# Reading an Interface One Mutation at a Time: A Minibinder Against an Lsr2 Family Protein

The first thing to notice on this target is a tryptophan in a β-strand, with a serine on one side and a glutamine on the other. It offers a binder a broad aromatic face beside polar groups and an open strand backbone. The target is an Lsr2 family protein from Micrococcales; proteins of this family bind DNA and help organize the bacterial chromosome. The binder is a 74-residue minibinder.

Target sequence: MAQTTRVIITDDLDGTEGARTYAFSWQGTGYEVDLTDENRDEFLRVLQPYISAGRKTGSTRRRATTSGAGGSSDSAKVRAWAKANGHKITDRGRIPEHIQQAYDAAH

Starting binder sequence: GPPPPPVDLSKYPFIVLFSKEYIKKEADSDDEEEAFEYAEELAIEEAEKRDVDVDGYVAYELKNLFIFLFPAKQ

Structure prediction before any mutation:
Amino acid sequence: MAQTTRVIITDDLDGTEGARTYAFSWQGTGYEVDLTDENRDEFLRVLQPYISAGRKTGSTRRRATTSGAGGSSDSAKVRAWAKANGHKITDRGRIPEHIQQAYDAAH
Amino acid sequence: GPPPPPVDLSKYPFIVLFSKEYIKKEADSDDEEEAFEYAEELAIEEAEKRDVDVDGYVAYELKNLFIFLFPAKQ
């Protein structure tokens, strides 16, 4: 007996069939919402004024050349050392330049 | 010349938003340049979990928000 599975995704806002899953992040939390093309377009339409009013940035700070490619185990050593030596540092993200330089000077 | 066209947001399947207040708290800094750099690293971390072109993003700064737009992979 042959079996075929079809996935029908319904819109999370109004229950309409034919939705697709879209992702976004707010305040460090990822969200997925199933939206029809119409409701996705509405989401983007509402967002557009904020983009248009905003200042484009980061284009001059593109991470092209300093590909110190976070070897996460190496970063963990630097963070542990920094905390033991009284430096303020986050649990994730990039290592601040002044902390990396201090680590390198001590090693 | 004519005004530039609006950004086509449909080209960016993944969008990361932070309030500046949240980022300044997370970075333990009230310096907006440091806050942006921290937000950038966090946004990249979020995007690496997705099927998107992490290096091709564009960023926008509003009065109270940072917004990062990540395009689809080529």

That tryptophan is W26, between S25 and Q27. Nearby, a target helix presents a greasy patch of L44, L47 and I51, with Q48 among them. Two basic regions complete the site: R55, K56 and R63 in one, R92 and R94 in the other.

The starting binder laid its first strand, F14 to S19, along the target strand, with backbone hydrogen bonds to S25 and Q27. Its N-terminal loop covered the greasy helix, its second helix faced R92 and R94, and its second strand ran beside R55 to T57.

Every structure and every outcome below was computed from predicted interfaces; nothing was measured in the laboratory.

## 1. E46K + Y60F

E46, on the binder's second helix, made only light contact with the target's S25 and G28. Y60, on the second strand, lay against the target's I51 and K56. The variant reversed the charge at the first position and removed a hydroxyl at the second.

The modelled interface deteriorated badly, and the starting design remained the running best. No reliable pose emerged, so the new contacts cannot be read. The charge reversal may have mattered, but the two mutations were not separated.

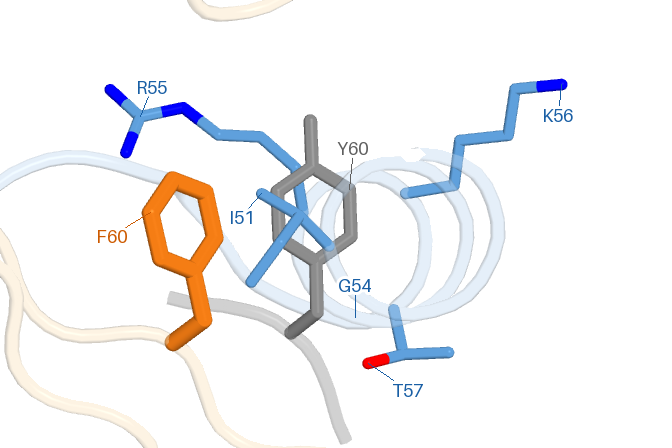
Close-up of Y60F, with the old side chain in gray, the new one in orange and target residues I51, G54, R55, K56 and T57 in blue. The close-ups each come from a single predicted structure, whose polar contacts are dashed; only those that persist from model to model count as bonds in the text.

## 2. I15H + F18R

Both mutations fell on the binder's first strand. I15 paired its backbone with the target's S25 and set its side chain against L47. F18 rested on Q27. Each hydrophobic side chain was exchanged for a polar or charged one.

This variant ranked far lower, and the starting design stayed in place. The model did not settle on a trustworthy arrangement. Histidine is probably a poorer partner than isoleucine for the greasy L47, though F18R may have contributed as much.

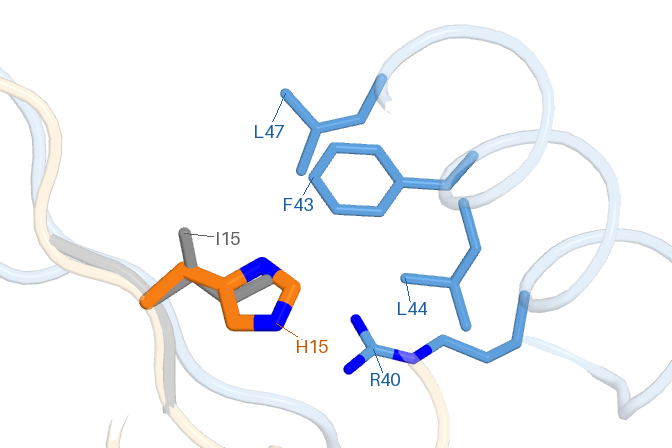
Close-up of I15H, the variant laid onto the earlier design's pose, with target residues R40, F43, L44 and L47.

## 3. D28E + L65I

D28 sat in a binder loop with no lasting contact to the target. L65, on the third strand, lay against W26. Both changes were conservative: a longer acid at 28, and a differently branched aliphatic of the same size at 65.

Even so, a large predicted loss followed, and the running best did not change. With no dependable pose to inspect, the contacts do not explain the result, and neither mutation can be singled out.

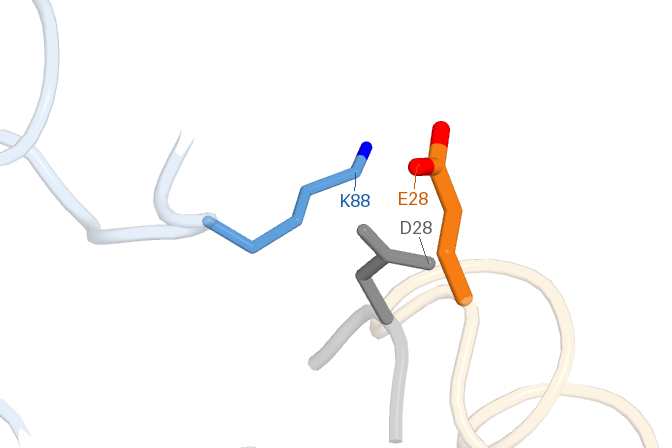
Close-up of D28E, with target residue K88.

## 4. Y22D

Y22, on the binder's short first helix, did two jobs at Q27: its side chain hydrogen-bonded to the target backbone there, and its ring rested against the residue. The variant put a small, negatively charged aspartate in its place.

It was expected to be a much weaker binder, so Y22 was kept. The prediction gave no usable pose. As this was a single mutation, the loss belongs to it, and a likely reason is that aspartate has no aromatic ring to cover Q27.

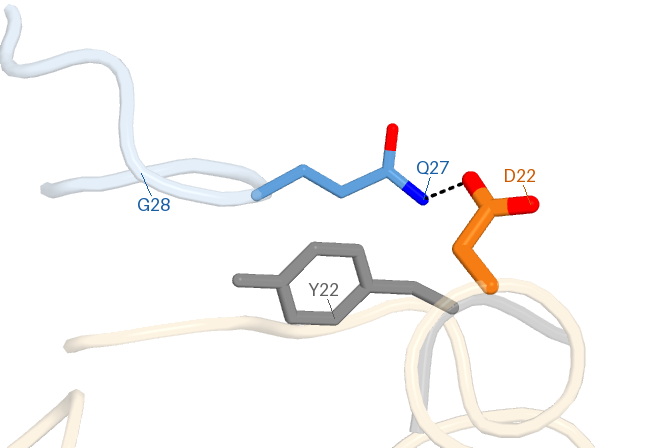
Close-up of Y22D, with target residues Q27 and G28.

## 5. S19Y

S19 closed the binder's first strand, hydrogen-bonding to Q27 through both its backbone and its side chain. Tyrosine kept a hydroxyl but added a large ring.

The modelled interface deteriorated sharply, and serine stayed in the running best. The complex was not predicted with any confidence, so its contacts are unknown. The added bulk was probably hard to place this close to Q27.

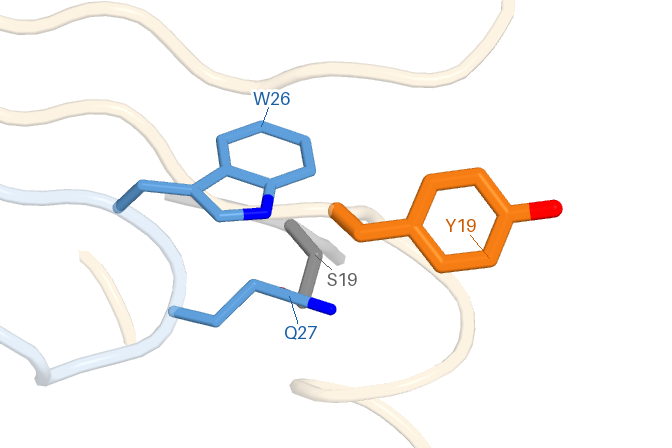
Close-up of S19Y, with target residues W26 and Q27.

## 6. P4N

P4 belonged to the proline-rich loop at the binder's N-terminus and had no lasting contact with the target. Asparagine replaced a nonpolar ring with a polar amide.

The modelled interface improved, and P4N was carried forward as the new running best. The N4 side chain hydrogen-bonded to the target backbone at I51 and G54, while its own backbone paired with S52. P3 now rested on S52, and the V7 backbone gained a hydrogen bond to Q48. The likely reason is that asparagine's amide can hydrogen-bond where proline's side chain cannot.

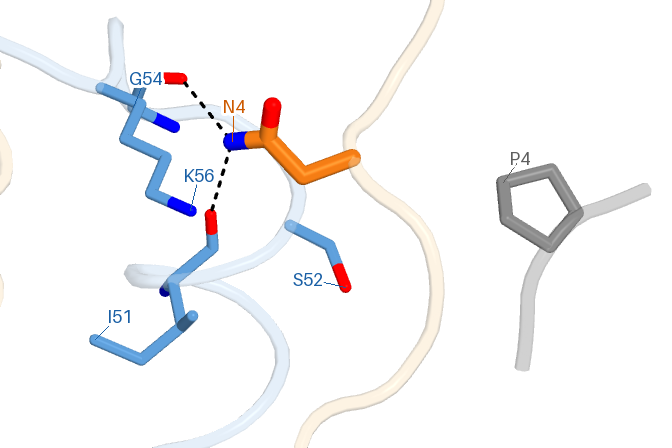
Close-up of P4N, the old binder laid onto the new pose, with target residues I51, S52, G54 and K56.

## 7. L9V

L9, in the loop before the first strand, sat in the middle of the greasy patch, touching L44, L47, Q48 and I51. Valine was also hydrophobic, but shorter.

The predicted loss was large, and the running best kept L9. V9 reached only L44, and elsewhere E37 lost its contact with P96 and I67 its contact with I51. The shorter side chain probably left too much of this patch uncovered.

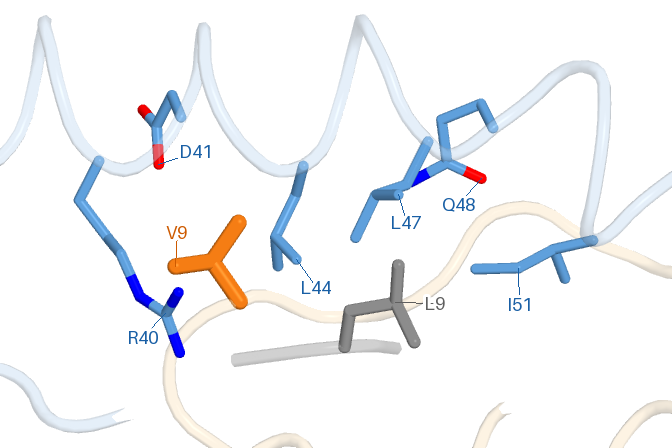
Close-up of L9V, with target residues R40, D41, L44, L47, Q48 and I51.

## 8. S10N + F18P

S10 lightly touched L44 from the loop before the first strand. F18, within that strand, rested on Q27. The variant enlarged the first side chain and placed a proline at the second.

It ranked far lower, and the running best was retained. N10 made slight contact with D41 and L44, and P18 only grazed Q27. E34 gained a salt bridge with R94, but L9 lost Q48 and L17 lost its backbone pairing with Q27. Proline is a poor fit for a paired strand, which may account for much of this, though S10N was changed at the same time.

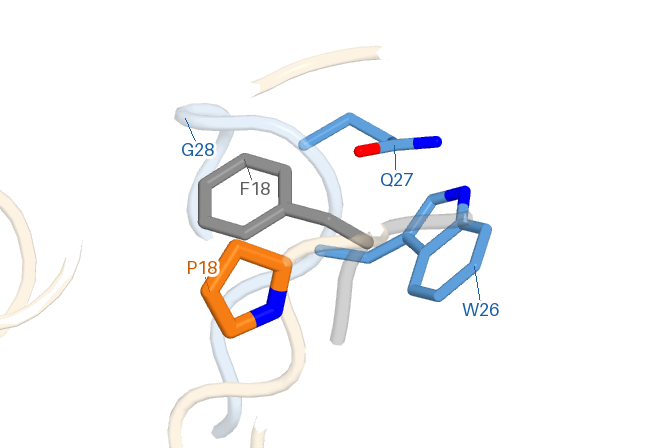
Close-up of F18P, with target residues W26, Q27 and G28.

## 9. V16Y

V16 sat on the first strand with its side chain against S25. Tyrosine put a much larger aromatic group there.

The variant was expected to bind far more weakly, and V16 remained. No convincing pose was found. S25 is a small residue, and a bulky ring was probably hard to accommodate opposite it.

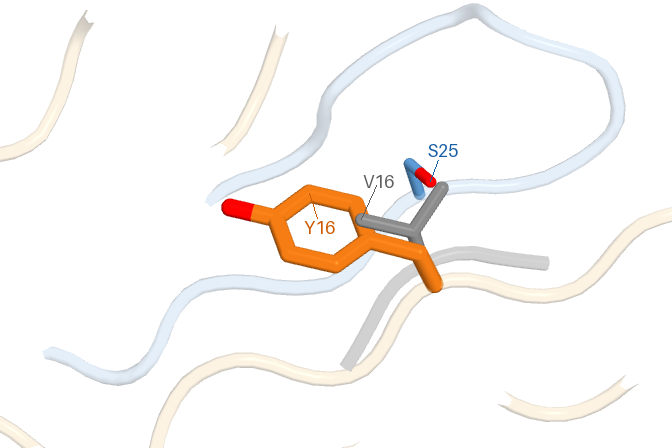
Close-up of V16Y, with target residue S25.

## 10. L62W

L62, in the loop after the second strand, lay against Y50 and G54. Tryptophan offered a larger hydrophobic surface.

Despite that, the modelled interface deteriorated greatly, and the running best kept leucine. W62 still covered Y50 and G54 and added A53. E34 gained a hydrogen bond to H98 and E61 a contact with T57, while V58 lost K56. The contact list does not account for so large a drop; the indole may simply be too big for the space.

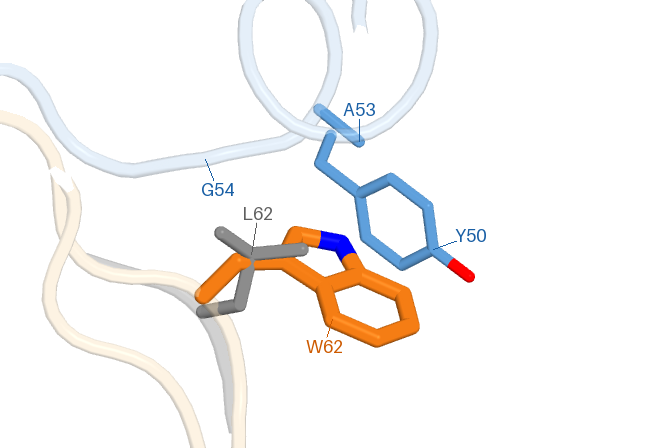
Close-up of L62W, with target residues Y50, A53 and G54.

## 11. S10D

This variant returned to S10 and its light contact with L44, now changing it alone. Aspartate brought a negative charge near both a basic residue, R40, and an acidic one, D41.

A large predicted loss resulted, and S10 stayed. D10 did form a salt bridge with R40, but it also lay near the like-charged D41. The whole pose shifted: P3 lost S52, and both L9 and I15 lost L47. Repulsion from D41 may have offset the new salt bridge.

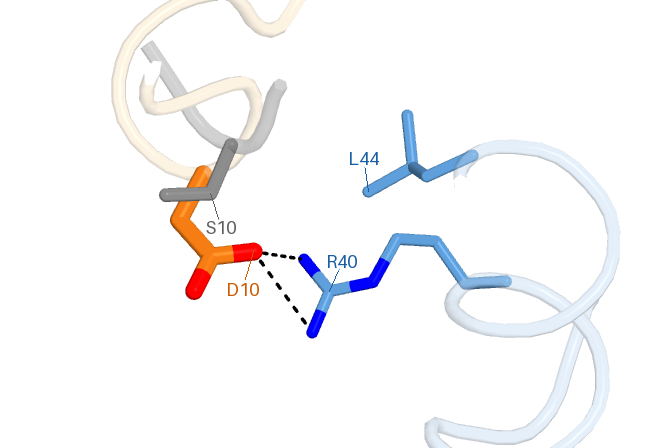
Close-up of S10D, with target residues R40 and L44.

## 12. E48D + L69S

E48, on the second helix, lightly touched R92. L69, on the third strand, made slight contact with I51. The first mutation shortened an acid; the second replaced a greasy side chain with a small polar one.

The variant ranked far below the running best, which was unchanged. Its pose was too uncertain to interpret. Serine is a less natural partner than leucine for I51, but the pair leaves open which mutation did the damage.

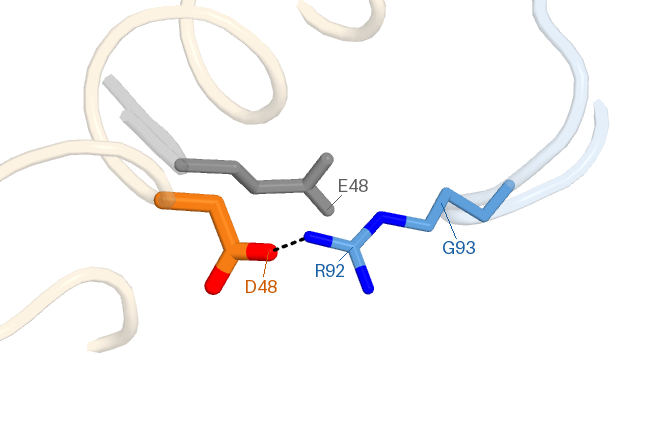
Close-up of E48D, with target residues R92 and G93.

## 13. R50K

R50, in the loop after the second helix, was in light contact with A23, G30 and the acidic E32. Lysine kept the positive charge on a different head group.

The predicted interface was essentially unchanged, so the running best kept arginine. K50 still touched A23 and E32 lightly but no longer met G30. Preserving the charge probably explains why so little moved.

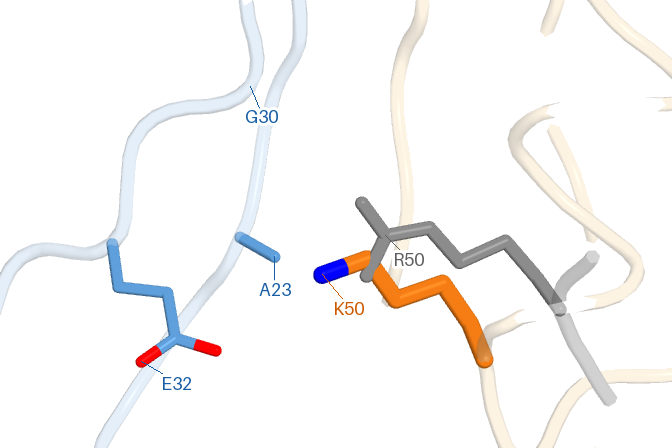
Close-up of R50K, with target residues A23, G30 and E32.

## 14. G56Y

G56 sat in the loop before the second strand, without a lasting target contact. Tyrosine gave this bare position a large aromatic side chain.

The variant ranked lower, a plain loss but not among the largest, and glycine was kept. Y56 only skimmed T60 and R61. E37 moved from P96 to R94, and I44 gained a contact with R63. These changes do not clearly explain the loss; one possibility is that the loop tolerates bulk poorly.

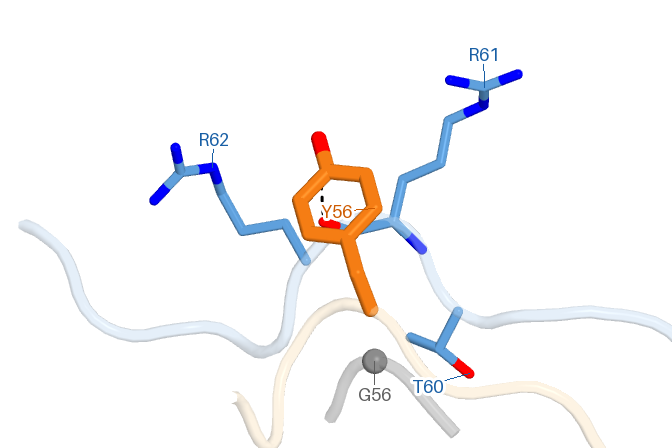
Close-up of G56Y, with target residues T60, R61 and R62.

## 15. P5I + L65F

P5, in the N-terminal loop, lightly touched Q48. L65, on the third strand, rested against W26. The variant exchanged proline for isoleucine and leucine for an aromatic phenylalanine.

A large predicted loss followed, and neither mutation was adopted. F65 still lay against W26, but I5 had no lasting contact. Next to it, N4 lost its side-chain hydrogen bond to the I51 backbone and its backbone pairing with S52, and P3 lost S52. The damage appeared around the N-terminal loop, which points toward P5I without proving it.

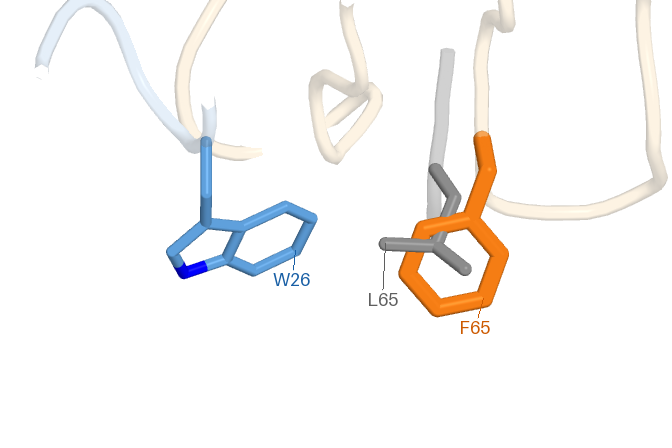
Close-up of L65F, with target residue W26.

## 16. F14A + E34R

F14 opened the first strand, covering A23, F24 and S25. E34, on the second helix, lay against H98. The variant cut the first side chain down to a methyl group and reversed the charge of the second.

The modelled interface deteriorated severely, and the running best stood. A14 barely met A23, and R34 had no lasting contact. S19 gained W26, E46 gained S25 and R50 gained A23, while E37 lost P96. Losing the phenylalanine's hydrophobic surface is a plausible cause, but the charge reversal near R94 cannot be excluded.

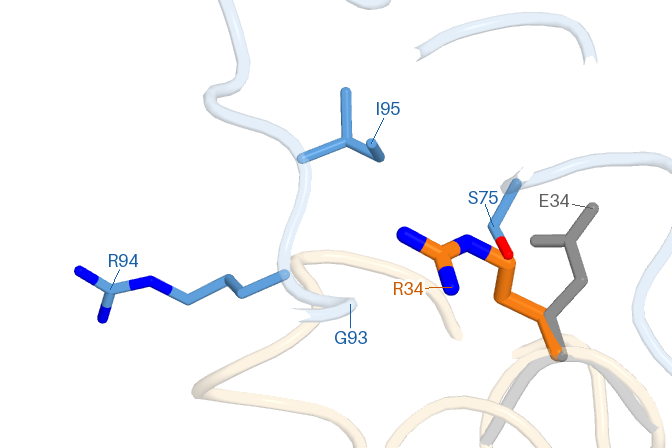
Close-up of E34R, the old binder laid onto the new pose, with target residues S75, G93, R94 and I95.

## 17. S19T + L42W

S19 again held Q27 with hydrogen bonds from its backbone and side chain. L42, on the second helix, had no lasting target contact. Threonine added one methyl group at 19; tryptophan added a large aromatic surface at 42.

The variant ranked higher, and both mutations were carried forward. T19 kept both hydrogen bonds to Q27 and also rested against W26 and Q27. W42 covered G28 and R92. E34 formed a salt bridge with R94, and E41 reached R92, while the V7 backbone lost its bond to Q48 and L65 lost W26. The added hydrophobic surface probably helped, but the share due to each mutation is unknown.

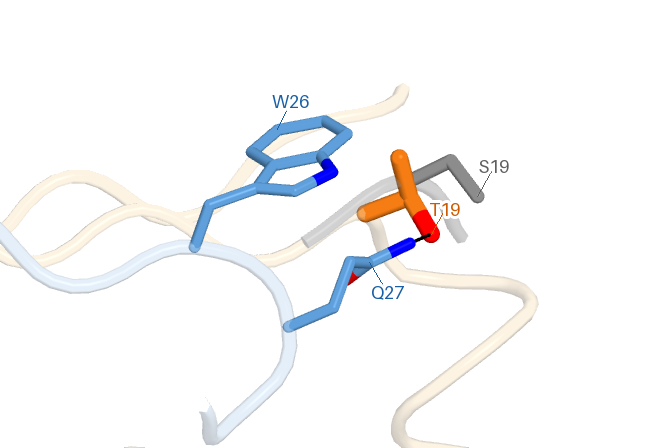
Close-up of S19T, with target residues W26 and Q27.

## The final design

The overall best was the starting design with P4N, S19T and L42W. It ranked far higher than the start, and its interface was predicted with confidence.

Final binder sequence: GPPNPPVDLSKYPFIVLFTKEYIKKEADSDDEEEAFEYAEEWAIEEAEKRDVDVDGYVAYELKNLFIFLFPAKQ

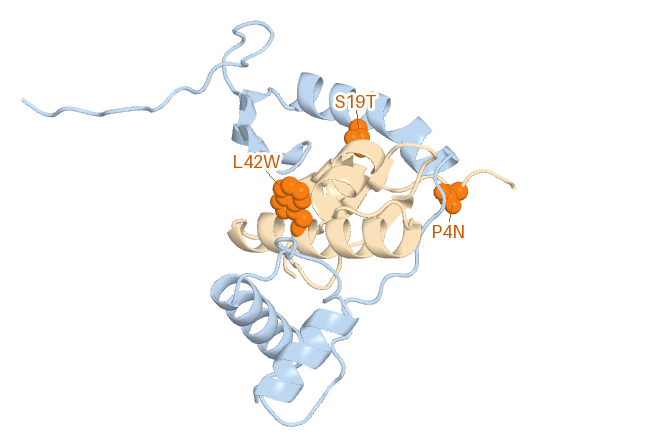
The whole final complex, with the target in pale blue, the binder in pale orange and the side chains that differ from the start as orange spheres.

## What this target wants from a binder

On the greasy helix, the predictions favor leucine at position 9, since even valine lost heavily. Beside it, they favor asparagine at 4, which hydrogen-bonds to the target backbone, and an uncharged residue at 10.

Along the strand around W26, they favor a modest side chain at 16, facing S25, and a small hydroxyl residue at 19, where tyrosine failed. Threonine at 19 looks good, but was tested only alongside L42W. Tyrosine suits position 22, by Q27. Hydrophobic residues at 14, 15 and 18 appear sensible, though every change there came with another.

Opposite R92 and R94, the final model relies on acids at 33, 34, 37, 41 and 45, with W42 among them. A positive charge at 50 suits E32, and lysine served about as well as arginine. Leucine is favored at 62 and glycine at 56.

The predictions advise against extra bulk at 16, 19, 56 and 62, and against acids at 10 and 22. Position 65 remains unresolved, because both of its substitutions were paired with other mutations. More broadly, an added contact was no guarantee of a better prediction: L62W and S10D each gained some and still ranked far lower.